# Designing a minibinder against an FeS cluster biogenesis protein

The target is an FeS cluster biogenesis domain-containing protein from Eubacteriales.

Target sequence, possibly a single domain: MKKISINKNTIEYLKDLDVHDSELKEIYCNYDKHIVVIPITLQNPNEKGVPLKLEFINVKKIDVSIYEPWGEGIYINELTVQLAKDYLSFEVLMNSGDKINIIASEMIYQCQDTV

Starting binder sequence: QTVEEIFRFRSEEEIRSFKQFFYARYLKLREEIKGESPEFQALFQQFYLLGDGYLGNRLRGEAPPRGLLALSPEEMELFLAFARAFKAAFREAQ

Structure prediction before any mutation:
């Protein structure tokens, strides 16, 4: 699996990222650097257990719901993106019914490095 | 008819196959219902998430989603019809 960048010019590549059912346990926010990192573990049949990360660059807003309106759940249902002028609005819908909304310039889909 | 009876499968492999079919067909139908009310679209998404969550929880040995158990009797009837329709489509595609 290669590094894939989602920016204002590559929004349509998001549909090629199969993150459905991926396990999401943690969200890291570096306030000073305006970076959010979300480690995920793939659960699809061909890449089960593969550790990846979603790295959001030049973050303007992050909103995390941990209300669990539909019950406990730490698995991604869908990751979507919309272009909003000069920024991208990302939404991660969790199977708990919670949403993680991030406004950023770019999201990088990549393998977690051991180093 | 119960959620468990509708979503009864012969193996974990069949459950995984259905989950892939379920997601792919949901995405297609979601585009087709874009003309419906926002309330209808939200309910459609909720039902998909509850059904998919139920199946995923079964594969992991976890309890059904609380939101599925919290459905009103009327909502449950709609959910069951929704679930039956997707199960029937899966069987036809086999």
């Amino acid at each position: 699996m290669k590094k894939i960048s989602i920016n204002k010019n590559t929004i349509e590549y998001l549909k090629d990222l199969d993150v459905h059912d991926s396990e999401l346990k943690e969200i890291y926010c570096n306030y000073d650097k305006h970076i959010v990192v979300i480690p995920i573990t793939l659960q699809n049949p061909n890449e089960k257990g593969v550790p990846l990360k979603l790295e959001f660059i030049n973050v303007k807003k992050i909103d995390v719901s941990i209300y669990e309106p539909w019950g406990e759940g730490i698995y991604i249902n869908e990751l979507t993106v919309q272009l909003a002028k000069d920024y991208l609005s990302f939404e991660v819908l969790m199977n708990s019914g919670d949403k993680i909304n991030i406004i950023a310039s770019e999201m990088i889909y990549q393998c977690q490095d051991t180093v | 008819q119960t959620v468990e009876e509708i979503f009864r499968f012969r193996s974990e492999e069949e459950i995984r196959s259905f989950k892939q079919f379920f997601y792919a067909r949901y995405l297609k139908l979601r585009e087709e219902i874009k003309g419906e009310s926002p309330e209808f679209q939200a309910l459609f998404q909720q039902f998909y998430l509850l059904g998919d969550g139920y199946l995923g929880n079964r594969l992991r040995g976890e309890a059904p989603p609380r939101g599925l158990l919290a459905l009103s009797p009327e909502e449950m009837e709609l959910f069951l019809a929704f679930a039956r329709a997707f199960k029937a489509a899966f069987r036809e595609a086999q």

All structures and binding outcomes here come from computation, not measurement.

## Helices 2 and 3

What happens when the binder takes R60T in helix 2 and R66N in helix 3?

The candidate is predicted to bind more weakly than the starting design, which remains the reference, the best design so far. Neither can be placed reliably on the target, so contacts offer no explanation.

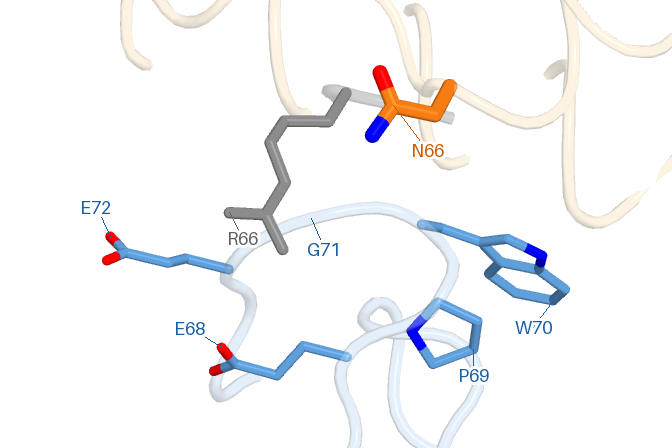
R66N is shown near target E68, W70 and E72, with the old side chain gray, the new one orange and target residues blue. Here and below, any dashes link polar atoms that lie close in one sampled model; the text counts only contacts that most of the models share.

How does the binder fare with Y48F and R60E, both in helix 2?

This pair is predicted to be harmful. It removes a hydroxyl and reverses a charge, but without a dependable model of either complex, the cause stays open.

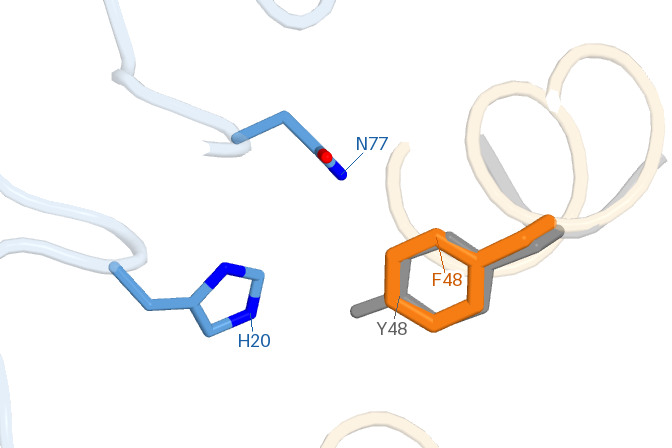
Y48F beside target H20 and N77.

## Helices 1 and 2 and the loops

What follows from F7L in a binder loop, Q20R in helix 1 and Q46K in helix 2?

Predicted binding is about unchanged, and the reference stays. In this candidate, binder K46 rests against target W70, R20 grazes target P45, and L7 makes no lasting contact. The reference's placement is too uncertain for comparison.

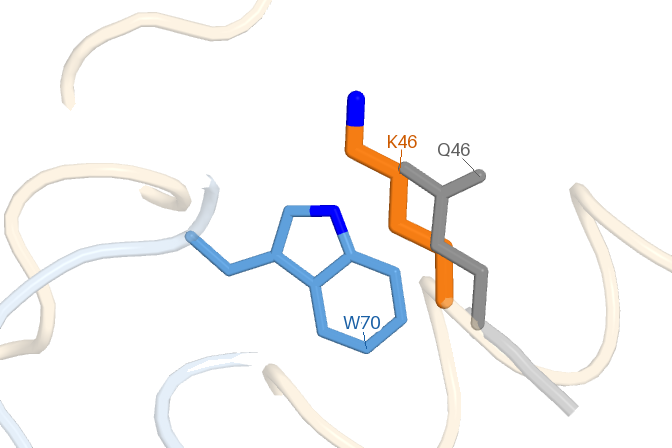
Q46K beside target W70.

What if the binder instead combines Q46H with K19L in helix 1?

These mutations are predicted to weaken binding. Neither complex is modelled with confidence, so the loss cannot be traced to a contact.

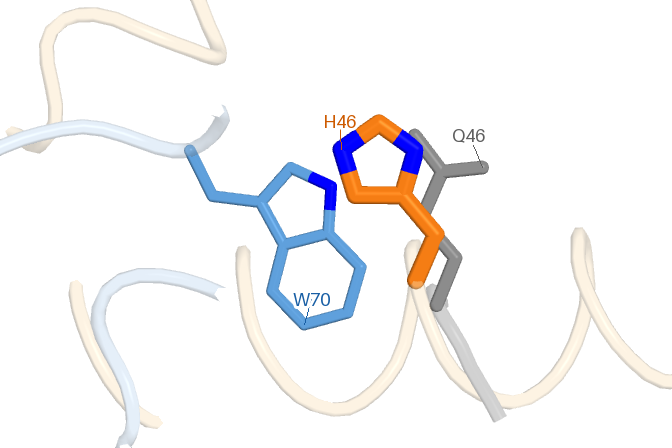
Q46H next to target W70.

What do L27K in binder helix 1 and K34A in the following loop do?

The candidate is predicted to bind far more tightly and becomes the reference. The binder now has a well-defined placement, with its K27 just reaching target E78 and its A34 making no stable contact. Lysine plausibly suits an acidic neighbor better than leucine does, but so light a touch hardly explains the gain, and neither mutation is tested alone.

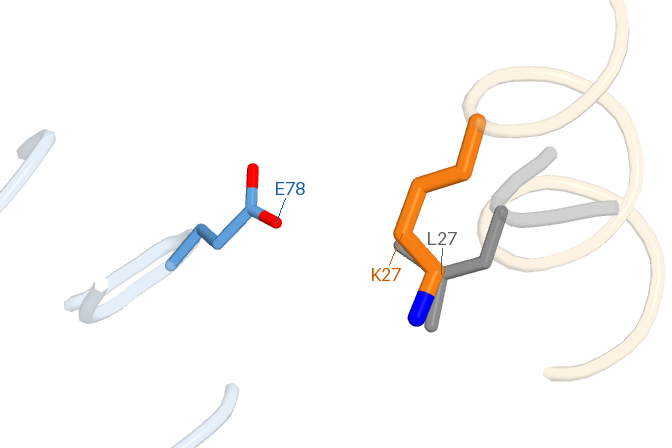
L27K beside target E78.

## Around target D21 and the W70 loop

How does binding respond to K19D and F22M in binder helix 1?

It is predicted to weaken, so the pair is dropped. Binder K19 forms a salt bridge with target D21. Its replacement, D19, hydrogen-bonds to target H20 but puts a negative charge near D21. Binder position 22 has no steady contact either way, making the charge reversal the likelier cause.

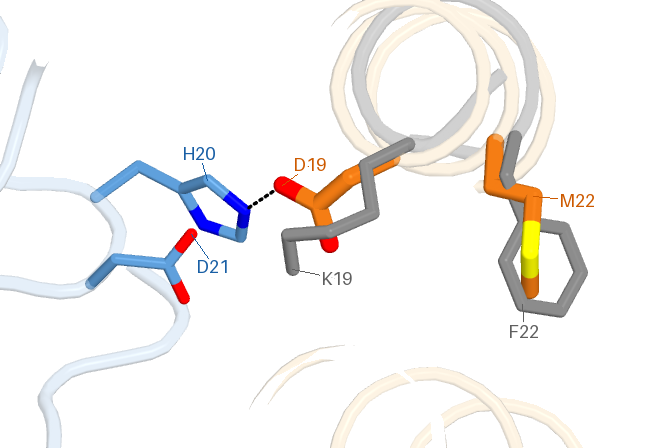
K19D and F22M with target H20 and D21.

What is the effect of R60H, the loop mutation E62Y and R66M on the binder?

Together they are predicted to be very harmful. In the reference, binder R60 lies against target Y75 and hydrogen-bonds to it, while binder E62 brushes the same residue. Binder R66 contacts target G71 and forms a salt bridge with E72. The candidate has no reliable placement, which suggests that some of these interactions help position the binder.

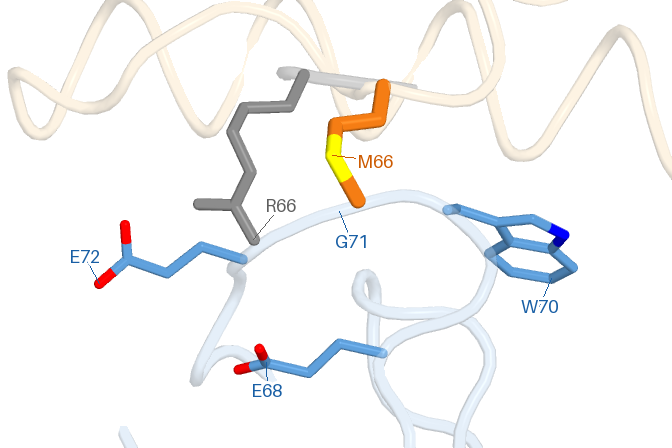
R66M near target E68, W70, G71 and E72.

What comes of I15M and F22M in binder helix 1, with Q46K and D52N in helix 2?

The set is predicted to strengthen binding, and all four mutations enter the reference. Binder D52 sits near the like charge of target D21, whereas neutral N52 lightly touches target H20, D21 and N77. Binder K46 leans on target W70 as glutamine does, and positions 15 and 22 have no regular partner.

Elsewhere, binder K19 gains a hydrogen bond to target H20, and binder Y23 and K27 settle against target N77 and E78, respectively. Relief of repulsion may contribute, though D52N is not isolated.

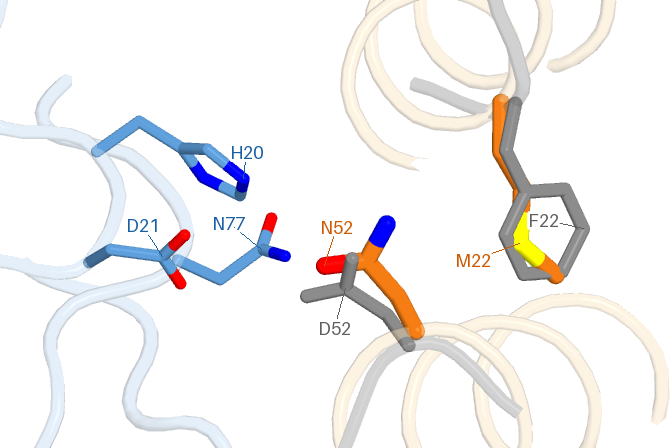
D52N and F22M with target H20, D21 and N77.

Suppose the binder receives K19S, E62Q and, in helix 3, R66N and G67A. What then?

Much weaker binding is predicted, and the reference stands. Binder S19 loses the bonds to target H20 and D21, Q62 loses a hydrogen bond to target Y75, and N66 loses salt bridges to target E68 and E72. Binder A67 touches target W70 but lacks the backbone-to-backbone hydrogen bond that glycine makes. These polar losses probably add up.

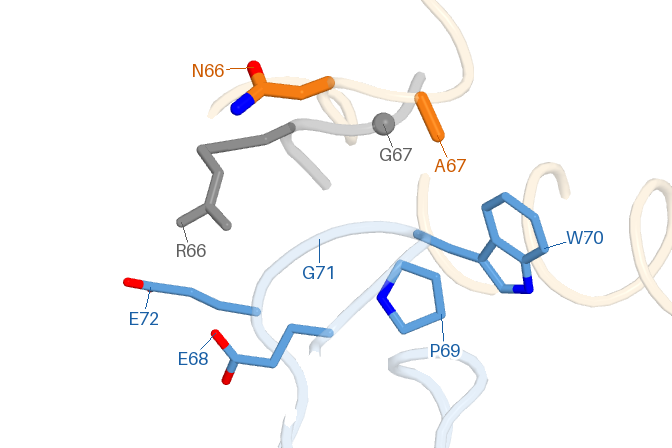
R66N and G67A along the target loop from E68 to E72.

## Around target H20 and N77

How do Q20R and R25L in binder helix 1, plus L43Q in helix 2, compare with the reference?

This candidate is predicted to bind more tightly, and all three mutations carry forward. Binder Q20 only skims target H20, while the longer, positive R20 lies against it and forms a salt bridge with target D18. Binder positions 25 and 43 make no sustained contact before or after.

The new bridge may outweigh the hydrogen bonds lost from binder K19 to target H20 and from binder R60 and E62 to target Y75. Context seems to matter, since Q20R was also in an earlier candidate that gained nothing.

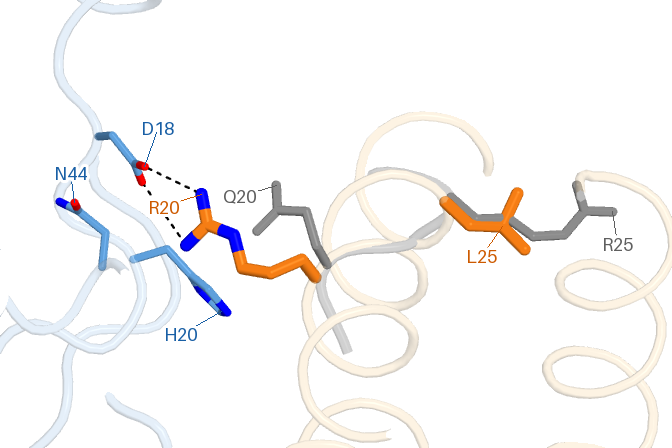
Q20R and R25L with target D18, H20 and N44.

What happens if the binder reverts through R20Q and N52D while adding Y23R in helix 1?

The combination is predicted to be harmful and is set aside. Binder R23 takes over R20's salt bridge to target D18 and still touches target H20. However, it gives up tyrosine's packing against target N77 and E78 and its hydrogen bond to the N77 backbone. Binder D52 hydrogen-bonds to target H20 but again sits near acidic D21.

Binder K19, R60 and E62 regain their hydrogen bonds, while K27 and Q45 lose packing. Keeping a bridge to target D18 is apparently not enough.

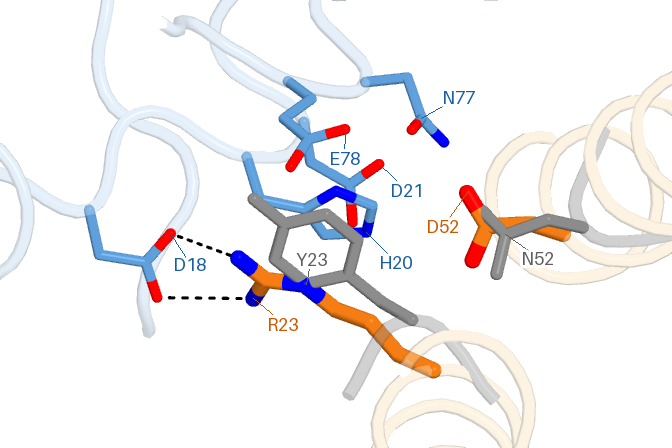
Y23R and N52D among target D18, H20, D21, N77 and E78.

What results from the hydrophobic binder mutations Y23L, K46I, L50V and R60F, the last three in helix 2?

They are predicted to weaken binding greatly. Binder L23 keeps only target H20, losing N77 and E78, and binder L49 also leaves N77. Binder I46 and V50 still meet target W70, and F60 retains target Y75 while adding D21. Lost contact around target N77 is a plausible cause, as is placing a nonpolar ring against a charged residue.

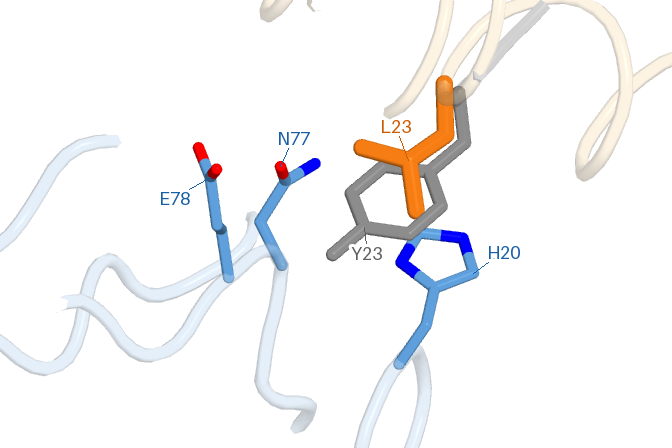
Y23L with target H20, N77 and E78.

Does predicted binding shift with binder N52D, R58K in helix 2 and F82M in helix 4?

The mutations are predicted to be harmless but bring no gain, so the reference is kept. Binder D52 again approaches target D21, and binder K27 stops packing against target E78. Binder positions 58 and 82 form no persistent contacts. Any penalty for aspartate at 52 thus seems modest or offset by the other mutations.

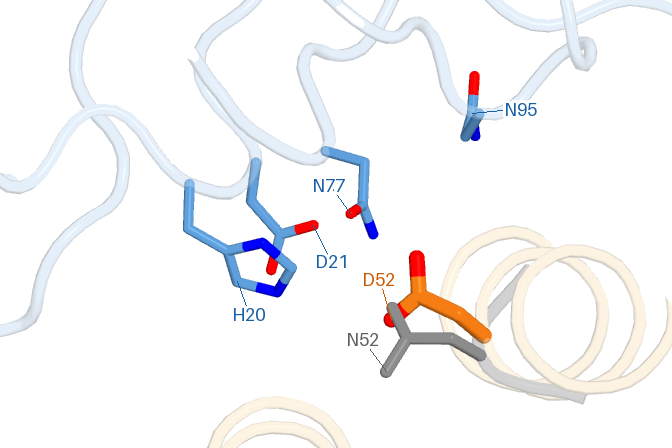
N52D near target H20, D21, N77 and N95.

## The target's strands and neighboring loops

How does the binder respond to R30Q in helix 1 with Y48L, L49F and R60Q in helix 2?

It is predicted to bind far more weakly. In the reference, binder R30 forms a salt bridge with target E78, and Y48 both touches and hydrogen-bonds to target N77. Binder L49 nestles among target W70, N77 and L93, and R60 meets target Y75. The candidate cannot be placed with confidence. Lost charge, a missing hydroxyl or crowding by phenylalanine could each contribute.

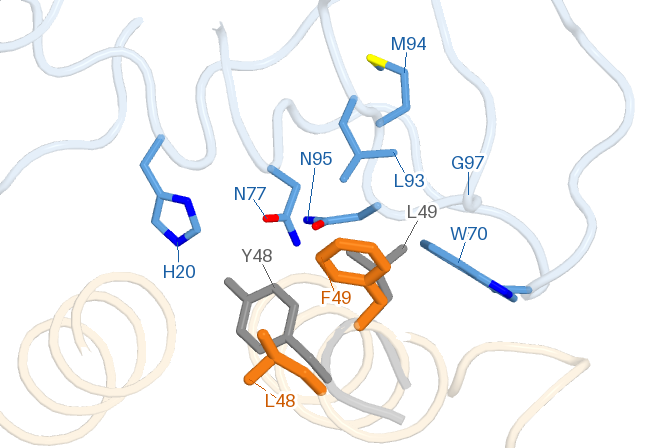
L49F and Y48L with target residues including H20, W70, N77 and L93.

What about pairing K46R with N52D in the binder?

Weaker binding is predicted, and neither mutation is retained. Binder R46 rests on target W70 as lysine does, while D52 brings negative charge back beside target D21. Repulsion may play a part, but an earlier candidate tolerates N52D, so arginine or the combination may be responsible.

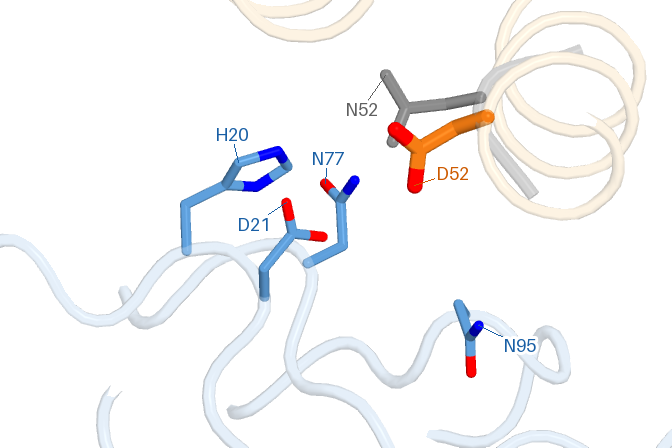
N52D alongside target H20, D21, N77 and N95.

What is the outcome of binder Y23Q, Q45I in helix 2 and R66T?

These mutations are predicted to weaken binding sharply. Binder Q23 keeps the hydrogen bond to the target N77 backbone and adds one to H20, yet loses the ring's packing against N77 and E78. Binder I45 loses target L93, and T66 only grazes the target loop where arginine presses on G71.

Binder K19, N52 and R60 also gain hydrogen bonds, which suggests that extra polar contacts do not make up for the lost packing.

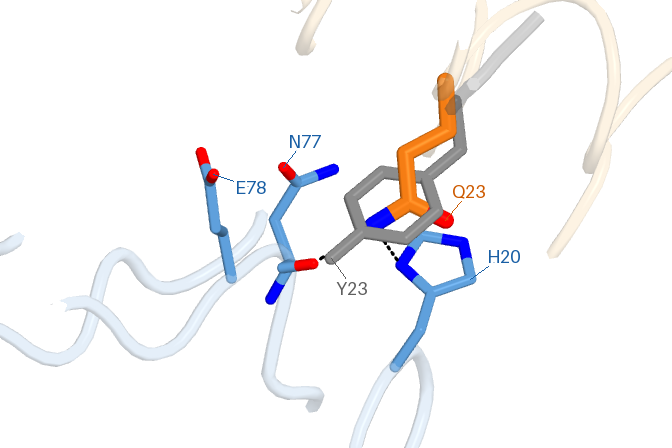
Y23Q beside target H20, N77 and E78.

## The whole interface

The best design carries I15M, Q20R, F22M, R25L, L27K, K34A, L43Q, Q46K and D52N. It is predicted to bind far more tightly than the start, with a confidently modelled interface.

Final binder sequence: QTVEEIFRFRSEEEMRSFKRFMYALYKKLREEIAGESPEFQAQFQKFYLLGNGYLGNRLRGEAPPRGLLALSPEEMELFLAFARAFKAAFREAQ

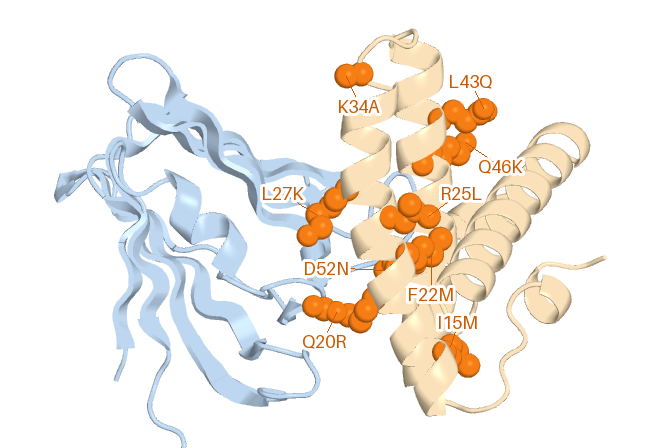
The final complex, with the target pale blue, the binder pale orange and side chains that differ from the start as orange spheres.

The predictions favor positive side chains along binder helix 1 facing the target's acidic residues: K19 for D21, R20 for D18, and K27 and R30 for E78. They also favor binder tyrosines at 23 and 48, which combine packing with hydrogen bonds at target N77.

Around target W70, the favored binder offers the aliphatic surfaces of K46, L49 and L50, plus a backbone hydrogen bond from G67. Binder Q45 meets target L93, and the long arginines at 60 and 66 reach target Y75 and G71.

The predictions argue against an acid at binder position 19 and against replacing Y23, Y48, R60 or R66, with a less certain preference for neutral asparagine at 52. Because every candidate combines mutations, each single-position preference remains an inference.